Designing a minibinder against a gammaproteobacterial putative thioesterase domain protein

Target sequence: MDTQIDEADWLEHTLTTDIPLGGAMALSVSRLDTEGVELTLPLEPSINDKGTAFGGALASAMILAGWSLPRLLLRRANIDADLVIGRCDIRFIAPVGQSFRATCRWPDEAAVQAFLARLRDRGRASLVLEPELRVGDKVAATLSAKYAALMRDSEGKADA

Starting binder, 64 residues: MSLFDQLLALARRKVAGKPEEDRPVIIEAMLERYARSQGIPVDAAVQAEIEAWAARILEEIRRQ

Computed backbone of the complex, before any changes:
């Protein structure tokens, strides 16, 4: 309990304070557990002129949900690395006219261990994650995104 | 202090500086995370309780 609550509080602070756009979208971490992460966002900060959510806000929410998981892996492993997004493939399925959730599942354990091992061995590694944008029980958008971690102390191990 | 008072204090911190329109969703998300931290799955019945608690908390925040 203590570790889980600390992690979710740390993540929410990171996403809303260290990333000011997350604060502007009023996101909350509504779930963080062994299955993944869920970010909940009210509609109003993200509204467009038609009363639905701006597509860029939906994309940002999904990007942040996906970013959260490798960020937590780095924190748990005490690895000092930069984490950046590379390629993104977004699909907008339905308009969003209410509060919404961005969710992302943990990769399987083999993928997690391979990511950490490569990062330690090569100074860089990547993960592909597939967040979803949900309204109630419906998927309103999907993202496939590649996140890259680069160790800040990469002397002699610059390629991944 | 009562559970209500503890959750009220947390809710005040989370909604500080947020527009009124955003506050119900923020409080509901807070309560969902609390319920899960207590081992309570968030099914339809629990969601109804969360909505009721959020409304009470929001009412109290508005009163003060």
């Amino acid at each position: 309990m203590d570790t889980q609550i600390d992690e979710a509080d740390w993540l929410e602070h990171t996403l809303t304070t260290d990333i000011p756009l997350g604060g502007a979208m009023a996101l909350s971490v509504s779930r963080l557990d062994t299955e993944g992460v869920e970010l909940t966002l009210p509609l109003e900060p993200s509204i467009n002129d038609k009363g639905t959510a701006f597509g860029g806000a939906l994309a940002s929410a999904m990007i942040l949900a996906g970013w959260s998981l490798p960020r937590l892996l780095l924190r748990r492993a005490n690895i000092d690395a930069d984490l950046v997004i590379g390629r993104c493939d977004i699909r907008f399925i339905a308009p969003v006219g209410q509060s919404f959730r961005a969710t992302c599942r943990w990769p399987d354990e083999a993928a997690v261990q391979a990511f950490l091992a490569r990062l330690r061995d090569r100074g860089r590694a990547s993960l592909v994650l597939e967040p979803e944008l949900r309204v109630g029980d419906k998927v309103a958008a999907t993202l496939s995104a590649k996140y890259a971690a680069l160790m800040r102390d990469s002397e002699g191990k610059a390629d991944a | 202090m009562s559970l209500f008072d503890q959750l009220l204090a947390l809710a005040r911190r989370k909604v500080a500086g947020k527009p009124e329109e955003d506050r119900p969703v923020i409080i509901e998300a807070m309560l969902e995370r609390y319920a899960r931290s207590q081992g309570i799955p968030v099914d339809a019945a629990v969601q109804a309780e969360i909505e009721a608690w959020a409304a009470r908390i929001l009412e109290e925040i508005r009163r003060q």

The site spanned a charged helix on the target (D9, E12), a strand surface (S30, E38, T40, R101) and a loop (P42, E44, P45). The binder's second helix made most of the contacts, joined by K14 in its first helix and K18 in the connecting loop. All structures and outcomes here were predicted by a model, and none was measured in an experiment.

1. R36→Y, in the binder's second helix, weakened predicted binding. The arginine had hydrogen-bonded to the backbone of target S30, rested against R31 and formed a salt bridge with E38. With tyrosine, the model found no reliable binding position, suggesting that these contacts outweighed any repulsion from target R31 and R101.

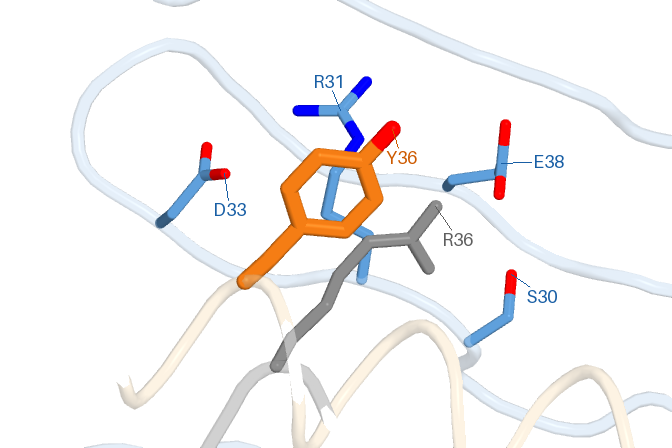
R36→Y is shown near target S30, R31 and E38, with the old side chain gray, the new one orange and target residues blue. In every panel, a dashed line is a polar contact in that particular model; the description keeps to bonds found in a majority of the models.

2. E32→D, in the same helix, made the design less likely to bind, by the model. E32 had formed a salt bridge with target R101 despite lying near the acidic E38. The variant's placement was uncertain; aspartate kept the charge but may have lacked the reach.

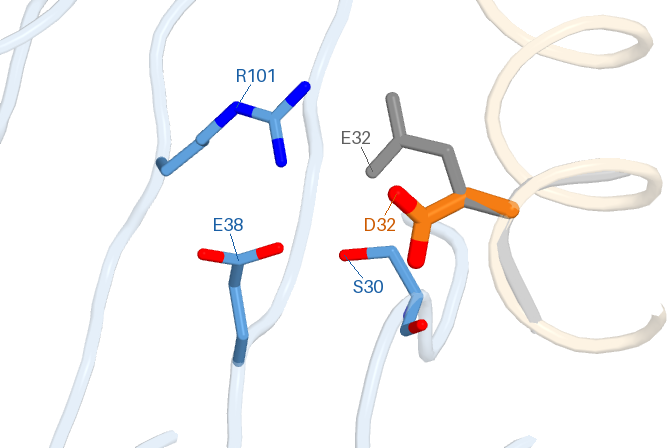
E32→D is overlaid on the earlier pose near target S30, E38 and R101.

3. E32→H also gave weaker predicted binding, with no dependable pose. Histidine, being mostly neutral, was probably a poor replacement for the acid that had paired with target R101.

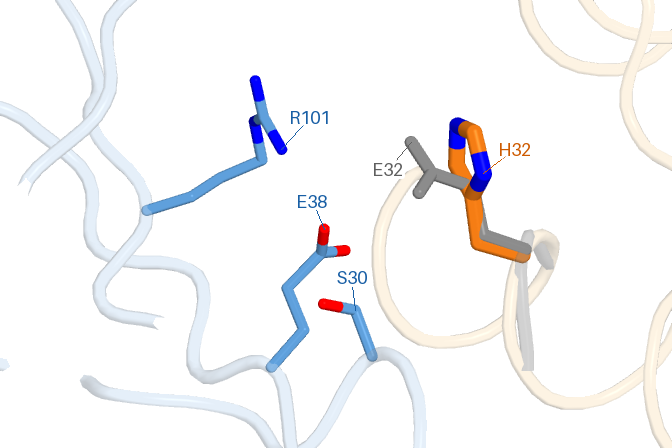
E32→H is shown beside target S30, E38 and R101.

4. A29→I, midway along the second helix, lowered the modelled likelihood of binding. The alanine's methyl group had sat against target T40. The model could not settle on a complex, perhaps because branched isoleucine needed more room.

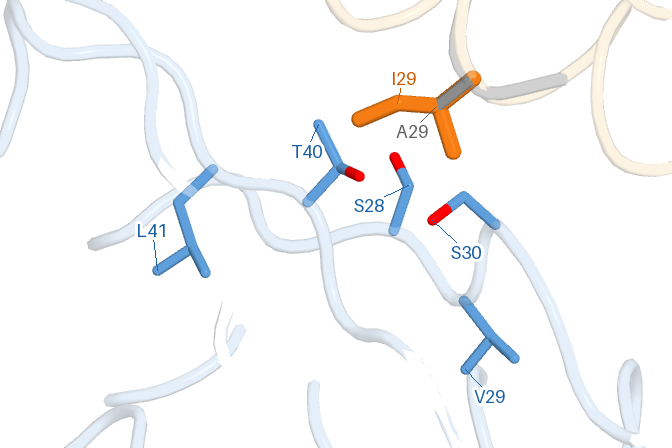
A29→I is overlaid on the earlier pose near target S28, S30 and T40.

5. With A29→S, predicted binding was weaker and the pose uncertain. Size could hardly explain this result. More plausibly, the hydroxyl was costly to bury against target T40, where a nonpolar methyl had been.

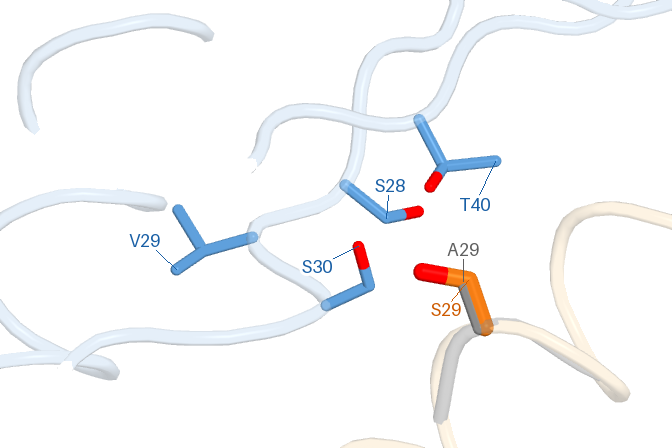
A29→S is superimposed on the earlier pose beside target S28, S30 and T40.

6. A29→K left the design less likely to bind, by the model. No convincing pose emerged. A long, charged side chain presumably brought both crowding and a burial penalty to the contact with target T40.

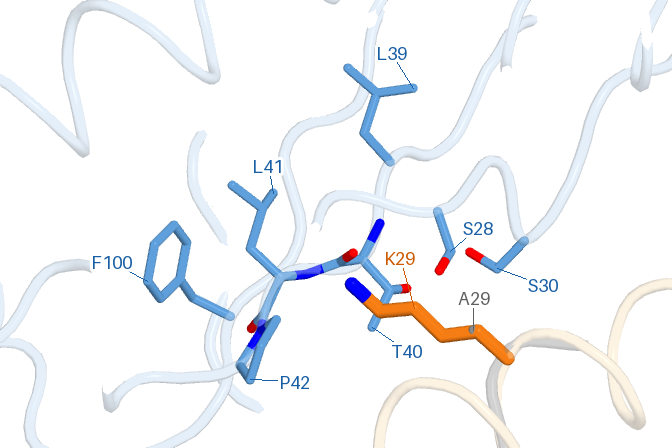
A29→K is overlaid on the earlier pose near target T40, P42 and F100.

7. D22→Y, early in the second helix, made predicted binding much stronger. The aspartate had touched target P42 and P45 but put negative charge near E44. Tyrosine kept the proline contacts and also lay against target A26 and E44. Relief of repulsion and the fit of an aromatic ring against prolines probably both helped, even though binder S37 lost contact with target I5. This variant became the working design.

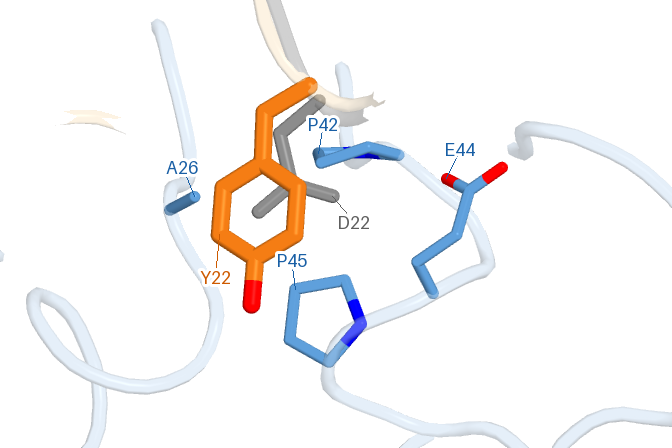
D22→Y is shown with target A26, P42, E44 and P45.

8. Q47→R, in the third helix, strengthened predicted binding and was carried forward. The glutamine had made no consistent contact with the target, and the arginine came near target R101. Like charges normally repel, so the contacts did not explain the gain.

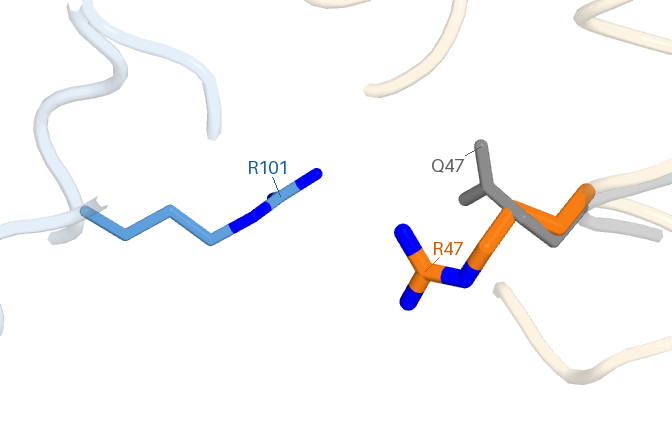
Q47→R is shown near target R101.

9. K18→Y, in the binder's loop, made the design more likely to bind, by the model. In the working design, the lysine had only grazed target A26. Tyrosine rested against target G23 and A26 and hydrogen-bonded to the G23 backbone, its broad ring probably suiting the surface left open by these small residues. The working design now carried Y18, Y22 and R47.

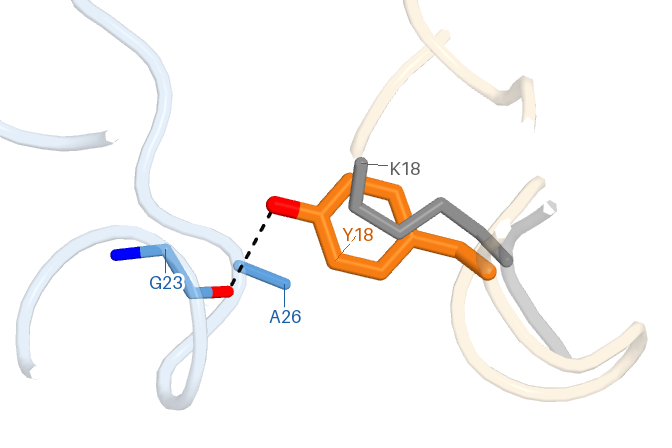
K18→Y is shown beside target G23 and A26.

10. A29→F made predicted binding much weaker, and the binder could not be placed reliably. A phenyl ring probably could not fit where alanine had met target T40.

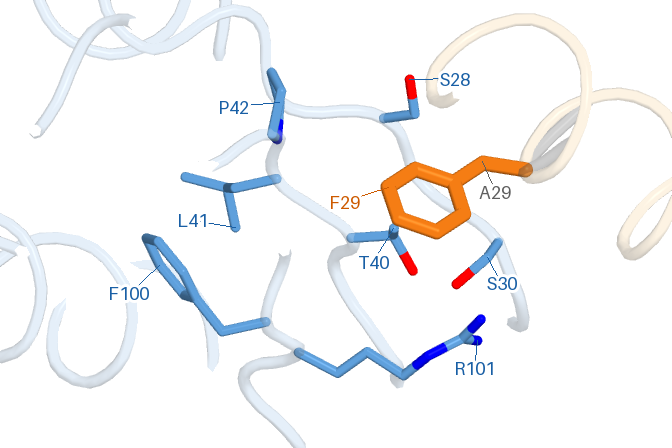
A29→F is superimposed on the earlier pose near target T40, F100 and R101.

11. R36→K reduced the modelled likelihood of binding. Lysine stayed against the positively charged target R31 but lost the hydrogen bond to the S30 backbone. Together with the tyrosine result, this suggested that the position depended on arginine's hydrogen-bonding guanidinium group as opposed to charge alone.

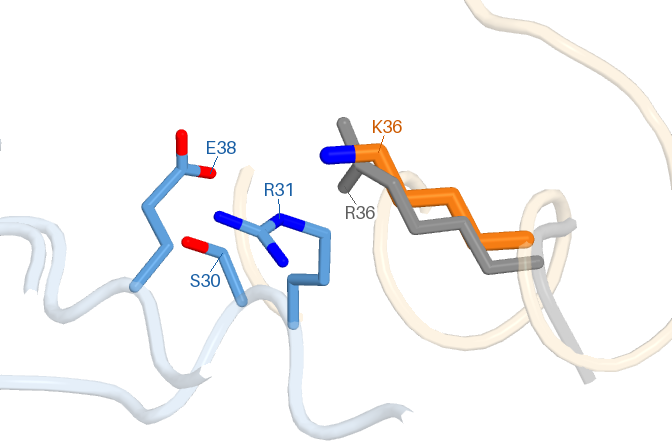
R36→K is shown with target S30, R31 and E38.

12. After A29→G, predicted binding was weaker. Glycine gave up target T40 and only brushed S28, V29 and S30. Elsewhere, binder I26 gained contact with target A26 and binder R36 paired with E38, but binder Y22 lost A26 and P42, and binder E32 lost its salt bridge to R101. Removing the methyl may have shifted or loosened the helix.

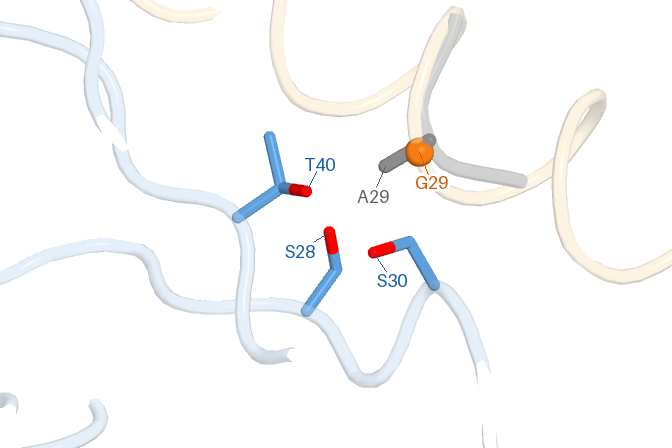
A29→G is shown near target S28, S30 and T40.

13. R33→V, in the second helix, left the design far less likely to bind, by the model. The arginine had formed salt bridges with target D9 and E12, hydrogen-bonded to the backbones of A8 and V29, and lain against A8 and S30. Valine, short and nonpolar, kept only the S30 contact. Binder A29 moved from target T40 to S30, and a new salt bridge between binder K14 and target D9 apparently could not compensate.

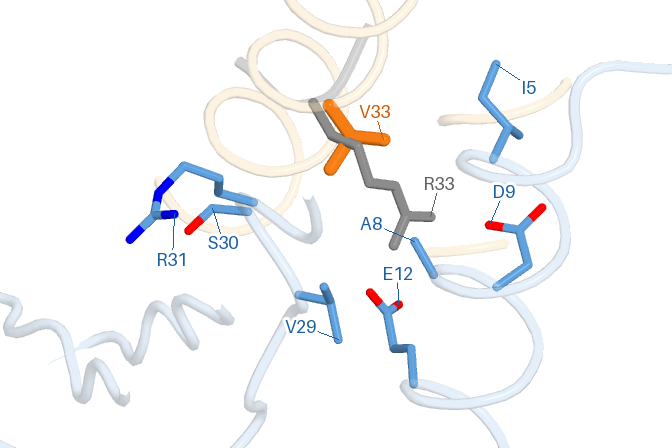
R33→V is shown with target A8, D9, E12, V29 and S30.

14. R33→Q weakened predicted binding. Glutamine still touched target A8 and S30, and its backbone hydrogen-bonded to that of S30. The salt bridges and the original hydrogen bonds were gone, however, suggesting that a neutral polar group was not enough for this acidic patch.

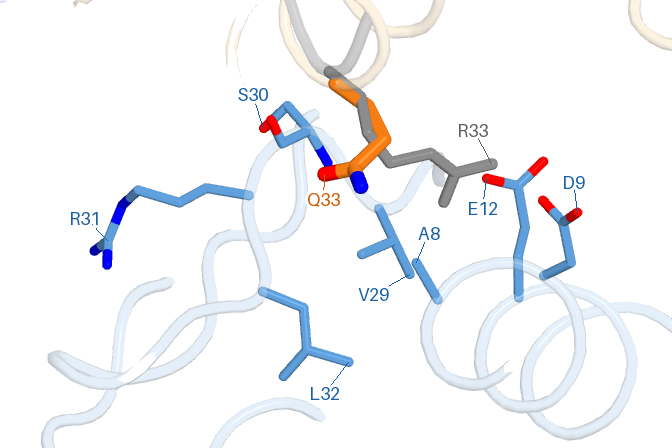
R33→Q is shown beside target A8, D9, E12 and S30.

15. R33→K also lowered the modelled likelihood of binding. Lysine preserved the salt bridges to target D9 and E12 and touched I5 and S30, but lost the hydrogen bonds to the A8 and V29 backbones. Arginine's advantage probably lay in engaging acids and backbone carbonyls at once.

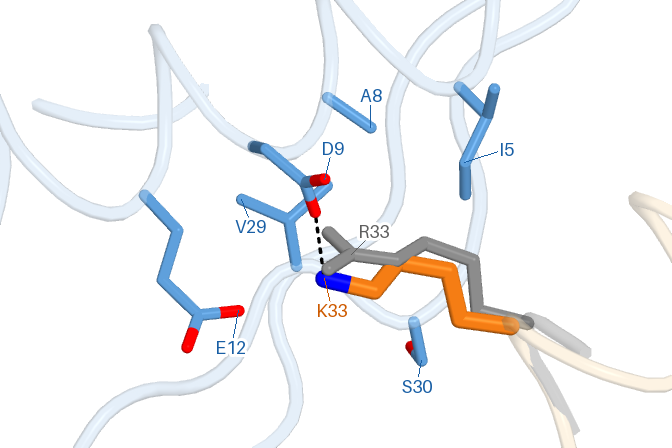
R33→K is shown among target I5, A8, D9, E12, V29 and S30.

16. With K14→G, in the first helix, predicted binding was much weaker. The lysine had formed a salt bridge with target E12, and the variant had no trustworthy pose. Glycine removed that charge and may also have destabilized the helix; the trial could not separate these effects.

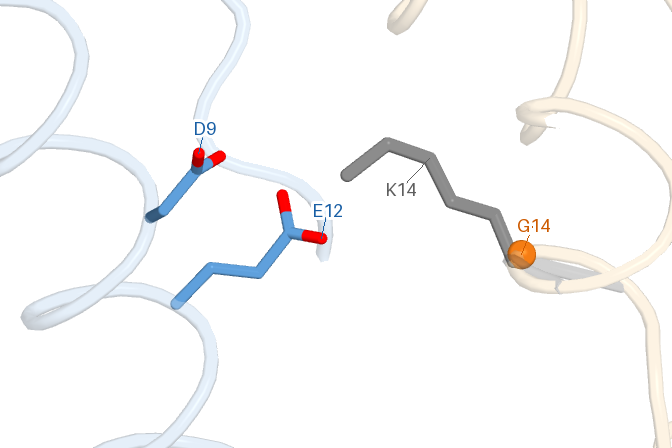
K14→G is overlaid on the earlier pose near target D9 and E12.

17. Y18→N made the design far less likely to bind, by the model, and left its placement uncertain. Asparagine could still donate hydrogen bonds, but probably lacked the reach and flat surface with which tyrosine had covered target G23 and A26.

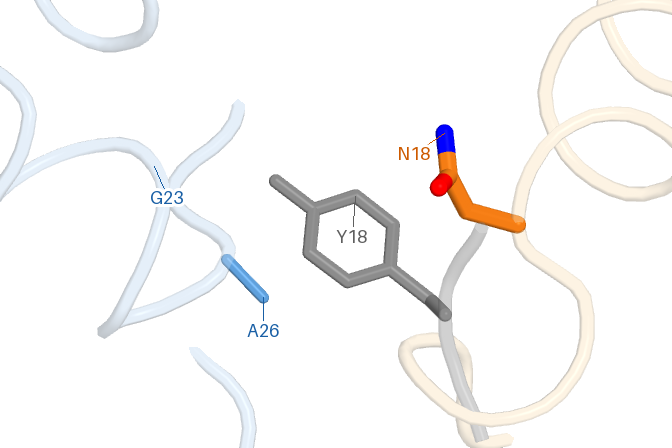
Y18→N is superimposed on the earlier pose beside target G23 and A26.

The best design combined D22→Y, Q47→R and K18→Y. Its predicted binding was much stronger than that of the starting binder, and its interface was modelled with confidence.

Final sequence: MSLFDQLLALARRKVAGYPEEYRPVIIEAMLERYARSQGIPVDAAVRAEIEAWAARILEEIRRQ

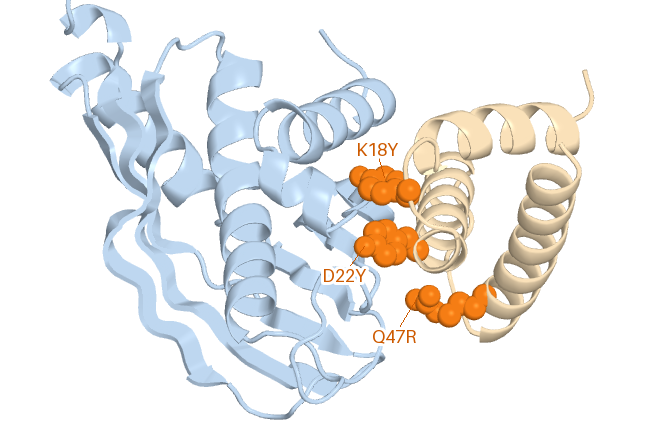
The final complex is shown with the target pale blue, the binder pale orange and the mutated side chains Y18, Y22 and R47 as orange spheres.

Against this target, the predictions favored tyrosine at binder positions 18 and 22, covering target G23, A26 and the loop around P42 and P45. They also favored long, charged binder side chains: K14 for target E12, E32 for target R101, R33 for target D9, E12 and nearby backbone, and R36 for the backbone of target S30. Binder position 29 did best with a small, nonpolar alanine against target T40. Arginine was preferred to glutamine at binder position 47, for no evident reason.

The predictions disfavored an acid at binder position 22 near target E44, and bulk, polarity or glycine at position 29. They also went against glycine at 14 and asparagine at 18. Even mutations that preserved charge at 32, 33 and 36 weakened predicted binding, suggesting that reach and hydrogen-bond geometry mattered alongside charge.